The target is an SseB protein N-terminal domain-containing protein from Geobacteraceae.

Target sequence: MTKLDEALVELRQNMDDPKCQSKYYDLFLNASFFVPTWEEEQDPTQEVAPEGENRVAPLILEYEGNDYLLLFDTLERLNGWAKKEVTYVEVPGHVLAATSADPLHWALNVETEFAKPFIPAEIAWLKEVVEQCEKQATGKGA

Starting minibinder sequence: SSPNYRVSENEELIKSRSEILKEIGGGEEYIKLAQKVDKGLREAYEKLKAKLAELSSEELSAQ

The two are predicted to dock like this:
């Protein structure tokens, strides 16, 4: 059980508590996540290696008209879900938030006790947090 | 290497967060949603793998 899992359990039981809220999202933003990718580097149809355009796309899956980016806080969880080793990138939570496009959901740690879907409003709010932190760190010009 | 990111240091953002968390709902509904999403994404992944296998076959037989 990771620290992020412990904070999730507390958040689920104390959804109105600002400290539980902050604790969870602080941990998320400063953690790294394994994001499974599909394959432009593994295109099995190439007789000749692709030119320099090596595209790695994050795995995004649709459920009920919503697109979900999959992320896992451990490689064991990613490989457990995929049932095999798959390609991935490791991305900090704050980078995920800063680069996310509306209307994307996230699905963290799917098929574990600690699975957490993120809704677009939640992700947009995290993006605002990251932007404010970046502004403070750089002394912000505009 | 980015600096540490802290929600707890952004008082205005802390205020706006509670409206989002109310939309998410309580812990039991959240767990049920996670379970539904898990099942749906498993199904979607199996469809994607089948489609990728199909596309590889089409590329072998295409022009």
């Amino acid at each position: 059980m990771t620290k992020l899992d412990e904070a999730l359990v507390e958040l689920r039981q104390n959804m109105d508590d600002p400290k539980c809220q902050s604790k969870y999202y602080d941990l998320f933003l400063n953690a790294s996540f394994f994001v499974p990718t599909w394959e432009e580097e593994q295109d099995p149809t190439q007789e000749v290696a692709p030119e320099g355009e090596n595209r790695v796309a994050p795995l995004i899956l649709e459920y009920e008209g919503n697109d979900y980016l999959l992320l896992f806080d451990t490689l064991e969880r990613l490989n457990g879900w995929a049932k095999k080793e798959v390609t991935y990138v490791e991305v900090p939570g704050h980078v995920l938030a800063a680069t996310s496009a509306d209307p994307l959901h996230w699905a963290l740690n799917v098929e574990t006790e600690f699975a957490k879907p993120f809704i677009p409003a939640e992700i947009a709010w995290l993006k605002e947090v990251v932007e404010q932190c970046e502004k403070q760190a750089t002394g912000k010009g505009a | 290497s980015s600096p540490n990111y802290r929600v707890s240091e952004n008082e205005e953002l802390i205020k706006s967060r509670s409206e989002i968390l109310k939309e998410i709902g309580g812990g039991e509904e959240y767990i049920k949603l996670a379970q539904k999403v898990d099942k749906g994404l498993r199904e979607a992944y199996e469809k994607l793998k089948a489609k990728l296998a199909e596309l590889s076959s089409e590329e072998l037989s295409a022009q």

All structures and outcomes here are computed rather than measured, so real binding may differ.

We begin with I24→Y and E59→K, a candidate the calculation favors. In the binder's first helix, I24 rests against target I119. Tyrosine keeps that contact, reaches target M15, and hydrogen bonds to E122 and the backbone of P117 and I119, although binder L21 lets go of M15. Position 59 has no stable contact before or after, so the tyrosine is the likelier cause, though it is not tested alone. Both mutations enter the running best.

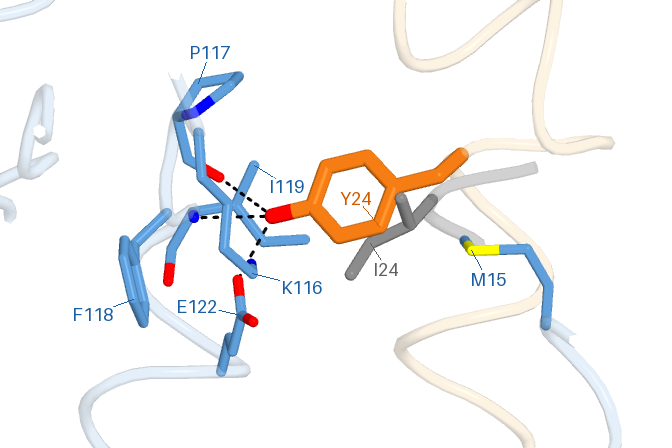
I24→Y, with the old side chain gray, the new one orange, and target residues including M15, P117, I119 and E122 blue. Dashes in these pictures mark polar contacts in a single prediction; some don't hold up in repeat predictions, and the text doesn't count them.

Next come R17→L and A34→F, and the result is a predicted loss. Binder R17 hydrogen bonds to target Q21, S22 and the backbone of P18. Leucine still lies against Q21, Y25 and W125, but its side chain cannot make those bonds. In the second helix, F34 keeps alanine's partners, while binder Y30 loses its bonds to target K116 and P117. Either mutation could be responsible, and neither is kept.

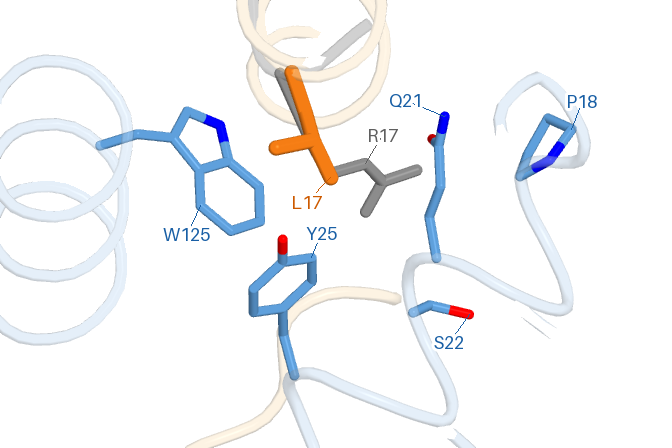
R17→L beside target P18, Q21, S22, Y25 and W125.

Pairing Y5→R with Y24→W is also disfavored. From the binder's opening loop, Y5 nestles among target L29, H94, V130, C133 and E134, whereas arginine holds only H94. Tryptophan at 24 stays against target P117 and I119 but lacks tyrosine's hydrogen bonds. The candidate seems to give up aromatic packing at one site and a well-placed hydroxyl at the other.

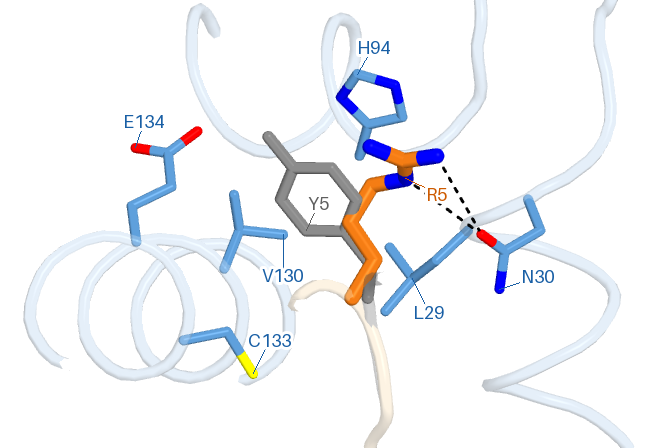
Y5→R among target L29, N30, H94, V130, C133 and E134.

With Y24→R and L41→F, the predicted loss is large. The binder can no longer be placed reliably, so we have only the old contacts to go on. Arginine replaces the hydrogen-bonding tyrosine, and phenylalanine may crowd the spot where L41, in the second helix, meets target L61 and Y68.

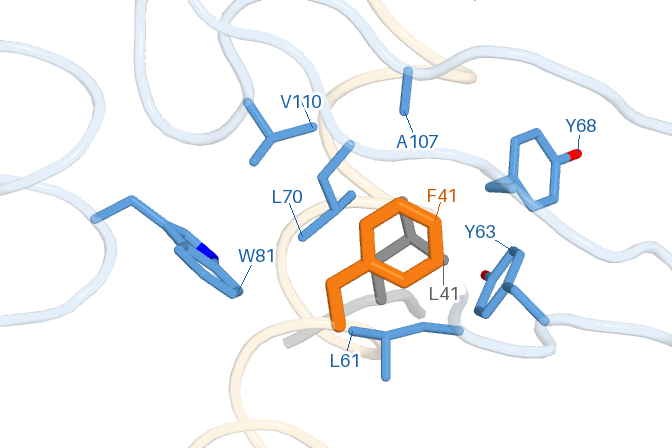
L41→F with surrounding target residues, including L61, Y63, Y68 and W81.

The candidate carrying G26→M and R42→W is strongly disfavored, again with no trustworthy arrangement of the complex. G26, in the loop between the binder's helices, only grazes target M15, but glycine's flexibility may help the chain turn. Binder R42 forms a salt bridge with target E111 and a hydrogen bond to the W81 backbone, and neutral tryptophan cannot replace that charge pairing.

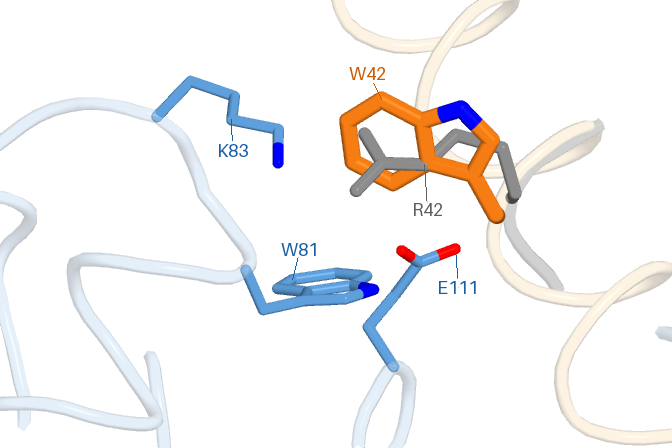
R42→W near target W81, K83 and E111.

Now take Y5→W and L21→R, which give a predicted loss. Tryptophan keeps much of tyrosine's packing but drops target L29 and the hydrogen bond to E134. Arginine at 21 leaves target Q21 for M15 and a salt bridge with D16. Meanwhile, binder R17 loses its bond to target S22, and binder I20 and Y24 lose touch with I119 and M15, respectively. These losses may outweigh the new salt bridge.

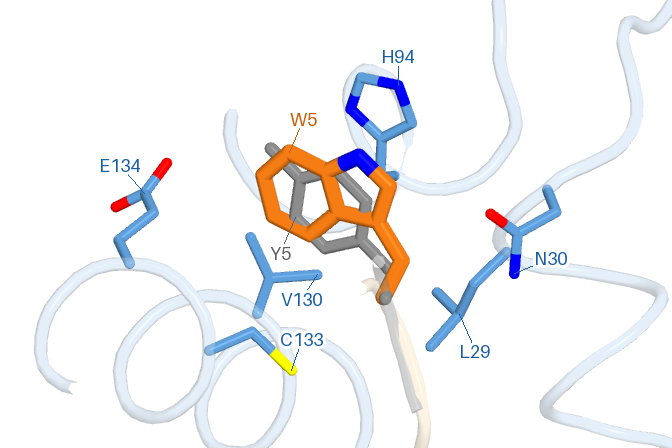
Y5→W beside target L29, H94, V130 and E134.

For S16→N with G25→S, the calculation again predicts a loss. Position 16 skims target W125 either way, and serine in the connecting loop just reaches M15. Binder V7 and L13 pick up target V129, but I20, L21 and Y24 each shed some packing. Perhaps replacing the glycine shifts the end of the first helix.

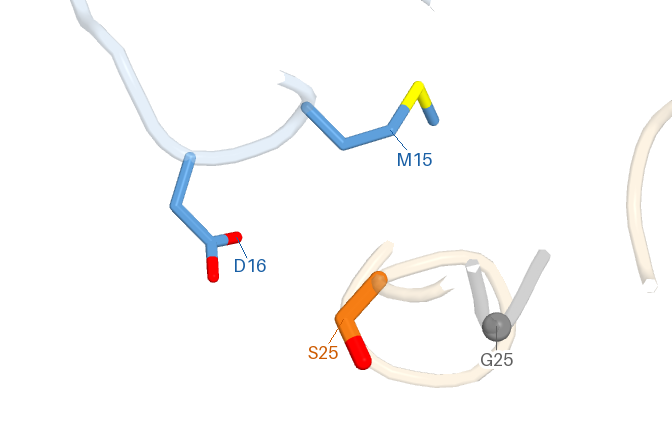
G25→S next to target M15 and D16.

Combining P3→L with A34→F is disfavored as well. Leucine in the opening loop merely brushes target N30. F34 adds contacts with target R12 and K116, but binder I31 loses R12, and Y30 loses its bond to the P117 backbone. That bond disappears in both candidates containing F34, suggesting that a bulky ring here displaces its neighbors.

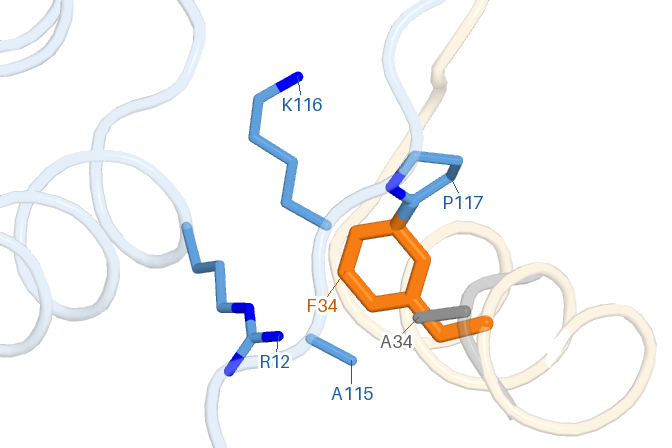
A34→F against target R12, A115, K116 and P117.

Y5→W returns alongside S16→Q, for a predicted gain. The tryptophan lies against target N30, H94, V130, C133 and E134, and this time also hydrogen bonds to H94. Q16 makes only glancing contact with target W125 and E128, while binder R6 gains a salt bridge to D26. Since W5 was disfavored together with R21, the accompanying mutation appears to matter, and we cannot credit tryptophan alone. Both mutations join the running best.

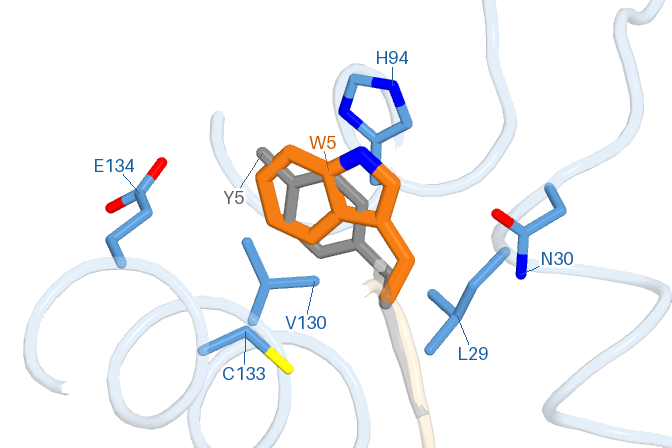
Y5→W with target N30, H94, V130, C133 and E134.

Y24→E together with R42→H brings a large predicted loss. Glutamate keeps contact with target I119 but forfeits tyrosine's hydrogen bonds and puts a negative charge near E122, where repulsion is likely. Histidine hydrogen bonds to target E111, without arginine's salt bridge or its bond to the W81 backbone. Binder R17 also loses its bonds to target P18 and Q21.

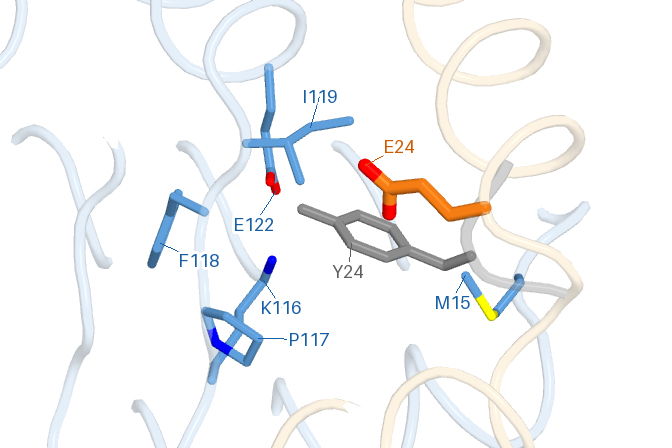
Y24→E near target M15, P117, I119 and E122.

The next candidate, E23→R with L33→V, is disfavored. Arginine settles more fully against target I119 than glutamate does, but the shorter valine hardly reaches P117, which leucine covers. Valine is also less suited to a helix, and binder Y24 loses target M15, so the added contact may not cover the cost.

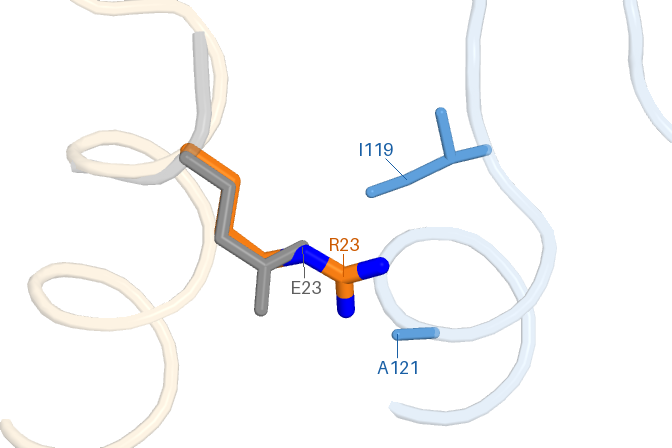
E23→R beside target I119 and A121.

Introduce V7→Q and L41→W, and the calculation strongly disfavors the result, leaving the binder's position uncertain. In the running best, V7 sits against the rings of target Y25 and W125, a surface that probably suits polar glutamine less well. Tryptophan may be too big for leucine's place beside target L61 and Y68, but we cannot separate these effects.

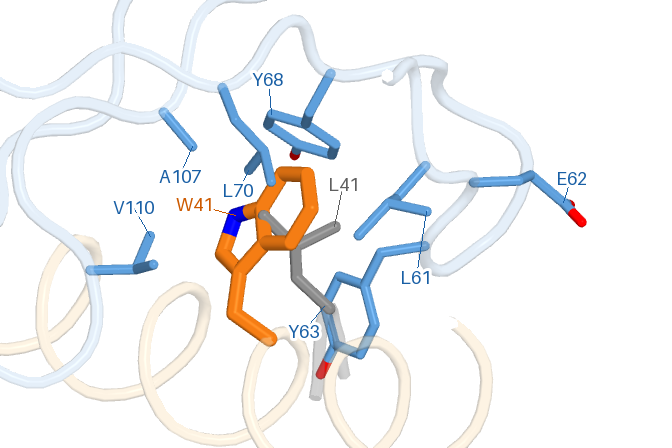
L41→W amid target residues including L61, Y63, Y68 and L70.

With L13→F and E23→Q, both in the first helix, we get a predicted gain. Phenylalanine preserves the backbone hydrogen bond to target W125 and the contact with E128, and extends to V129. Glutamine rests on target I119, which glutamate only grazes. A broader hydrophobic side chain and the removal of a charge plausibly suit these nonpolar partners, even though binder S8 loses its bond to Q132. This candidate becomes the running best.

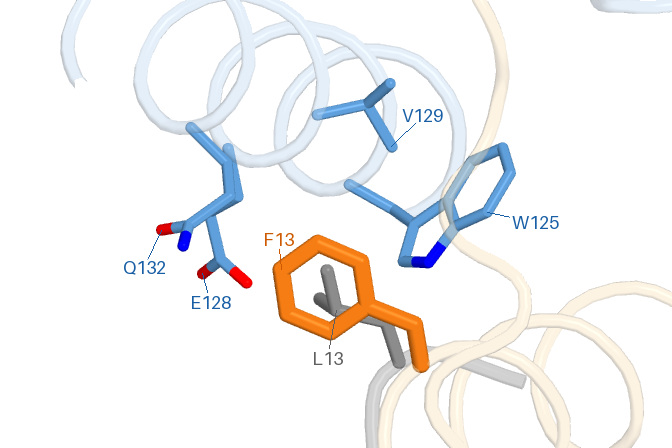
L13→F against target W125, E128, V129 and Q132.

L48→F and L52→N leave the prediction essentially unchanged. Far along the second helix, F48 makes fuller contact with target L59 and adds W38, which N52 also lightly touches. Binder R6, however, loses its packing against target D26. The extra contact brings no clear benefit, and the running best stands.

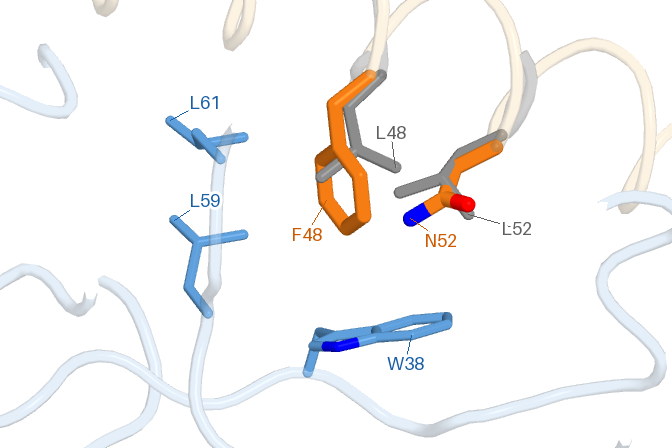
L48→F and L52→N near target W38, L59 and L61.

From L41→R and R42→V comes a large predicted loss, with no dependable placement of the binder. Arginine at 41 would bring a charge to the hydrophobic patch at target L61 and Y68, and valine at 42 cannot form a salt bridge with E111. Each site probably receives the chemistry better suited to the other.

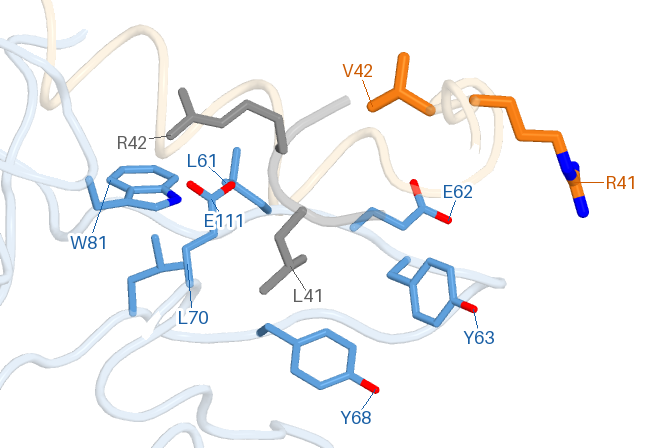
L41→R and R42→V laid onto the earlier design's pose, with target L61, Y68, W81 and E111.

R42→F paired with A44→S is disfavored. Phenylalanine scarcely reaches target E111, giving up the salt bridge and the bond to W81. Serine trades alanine's contact with target L61 for a hydrogen bond to the E62 backbone, which apparently does not compensate. Neither mutation is kept.

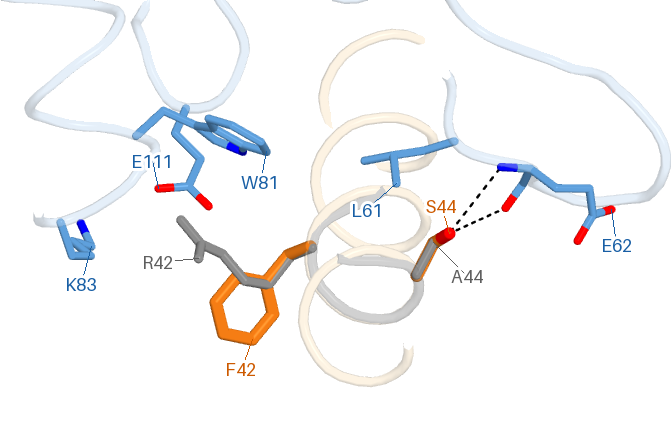
R42→F and A44→S beside target L61, E62, W81, K83 and E111.

The best design overall therefore carries Y5→W, L13→F, S16→Q, E23→Q, I24→Y and E59→K. The calculation strongly favors it over the start and is confident in its interface.

Final sequence: SSPNWRVSENEEFIKQRSEILKQYGGGEEYIKLAQKVDKGLREAYEKLKAKLAELSSEKLSAQ

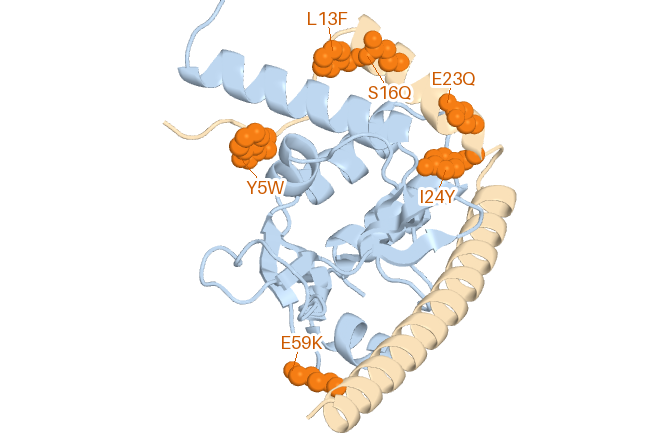
The whole final complex, with the target pale blue, the binder pale orange, and side chains that differ from the start as orange spheres.

So what does this target want from a binder? In the opening loop, the predictions favor an aromatic residue at 5 against target H94, V130 and C133, and a small hydrophobic one at 7 against Y25 and W125. Along the first helix, they favor phenylalanine at 13 together with neutral glutamine at 23, hydrophobic packing from I20, and arginine at 17 bonding to target P18, Q21 and S22. Tyrosine at 24 supplies both packing and hydrogen bonds around target P117, I119 and E122, and every candidate replacing it is disfavored.

On the second helix, the favored designs keep Y30, L33 and a small A34 around target P117. They also keep leucine at 41 against target L61 and Y68, and arginine at 42 paired with E111.

Because the mutations come in pairs, the cautions for single positions are inferences. The predictions argue against bulk at binder position 34, bulk or charge at 41, a negative charge facing target E122, and replacing the binder's arginines at 17 and 42 or its glycines at 25 and 26. They tend to favor new contacts when the hydrogen bonds and packing of R17, Y24, Y30 and R42 stay in place.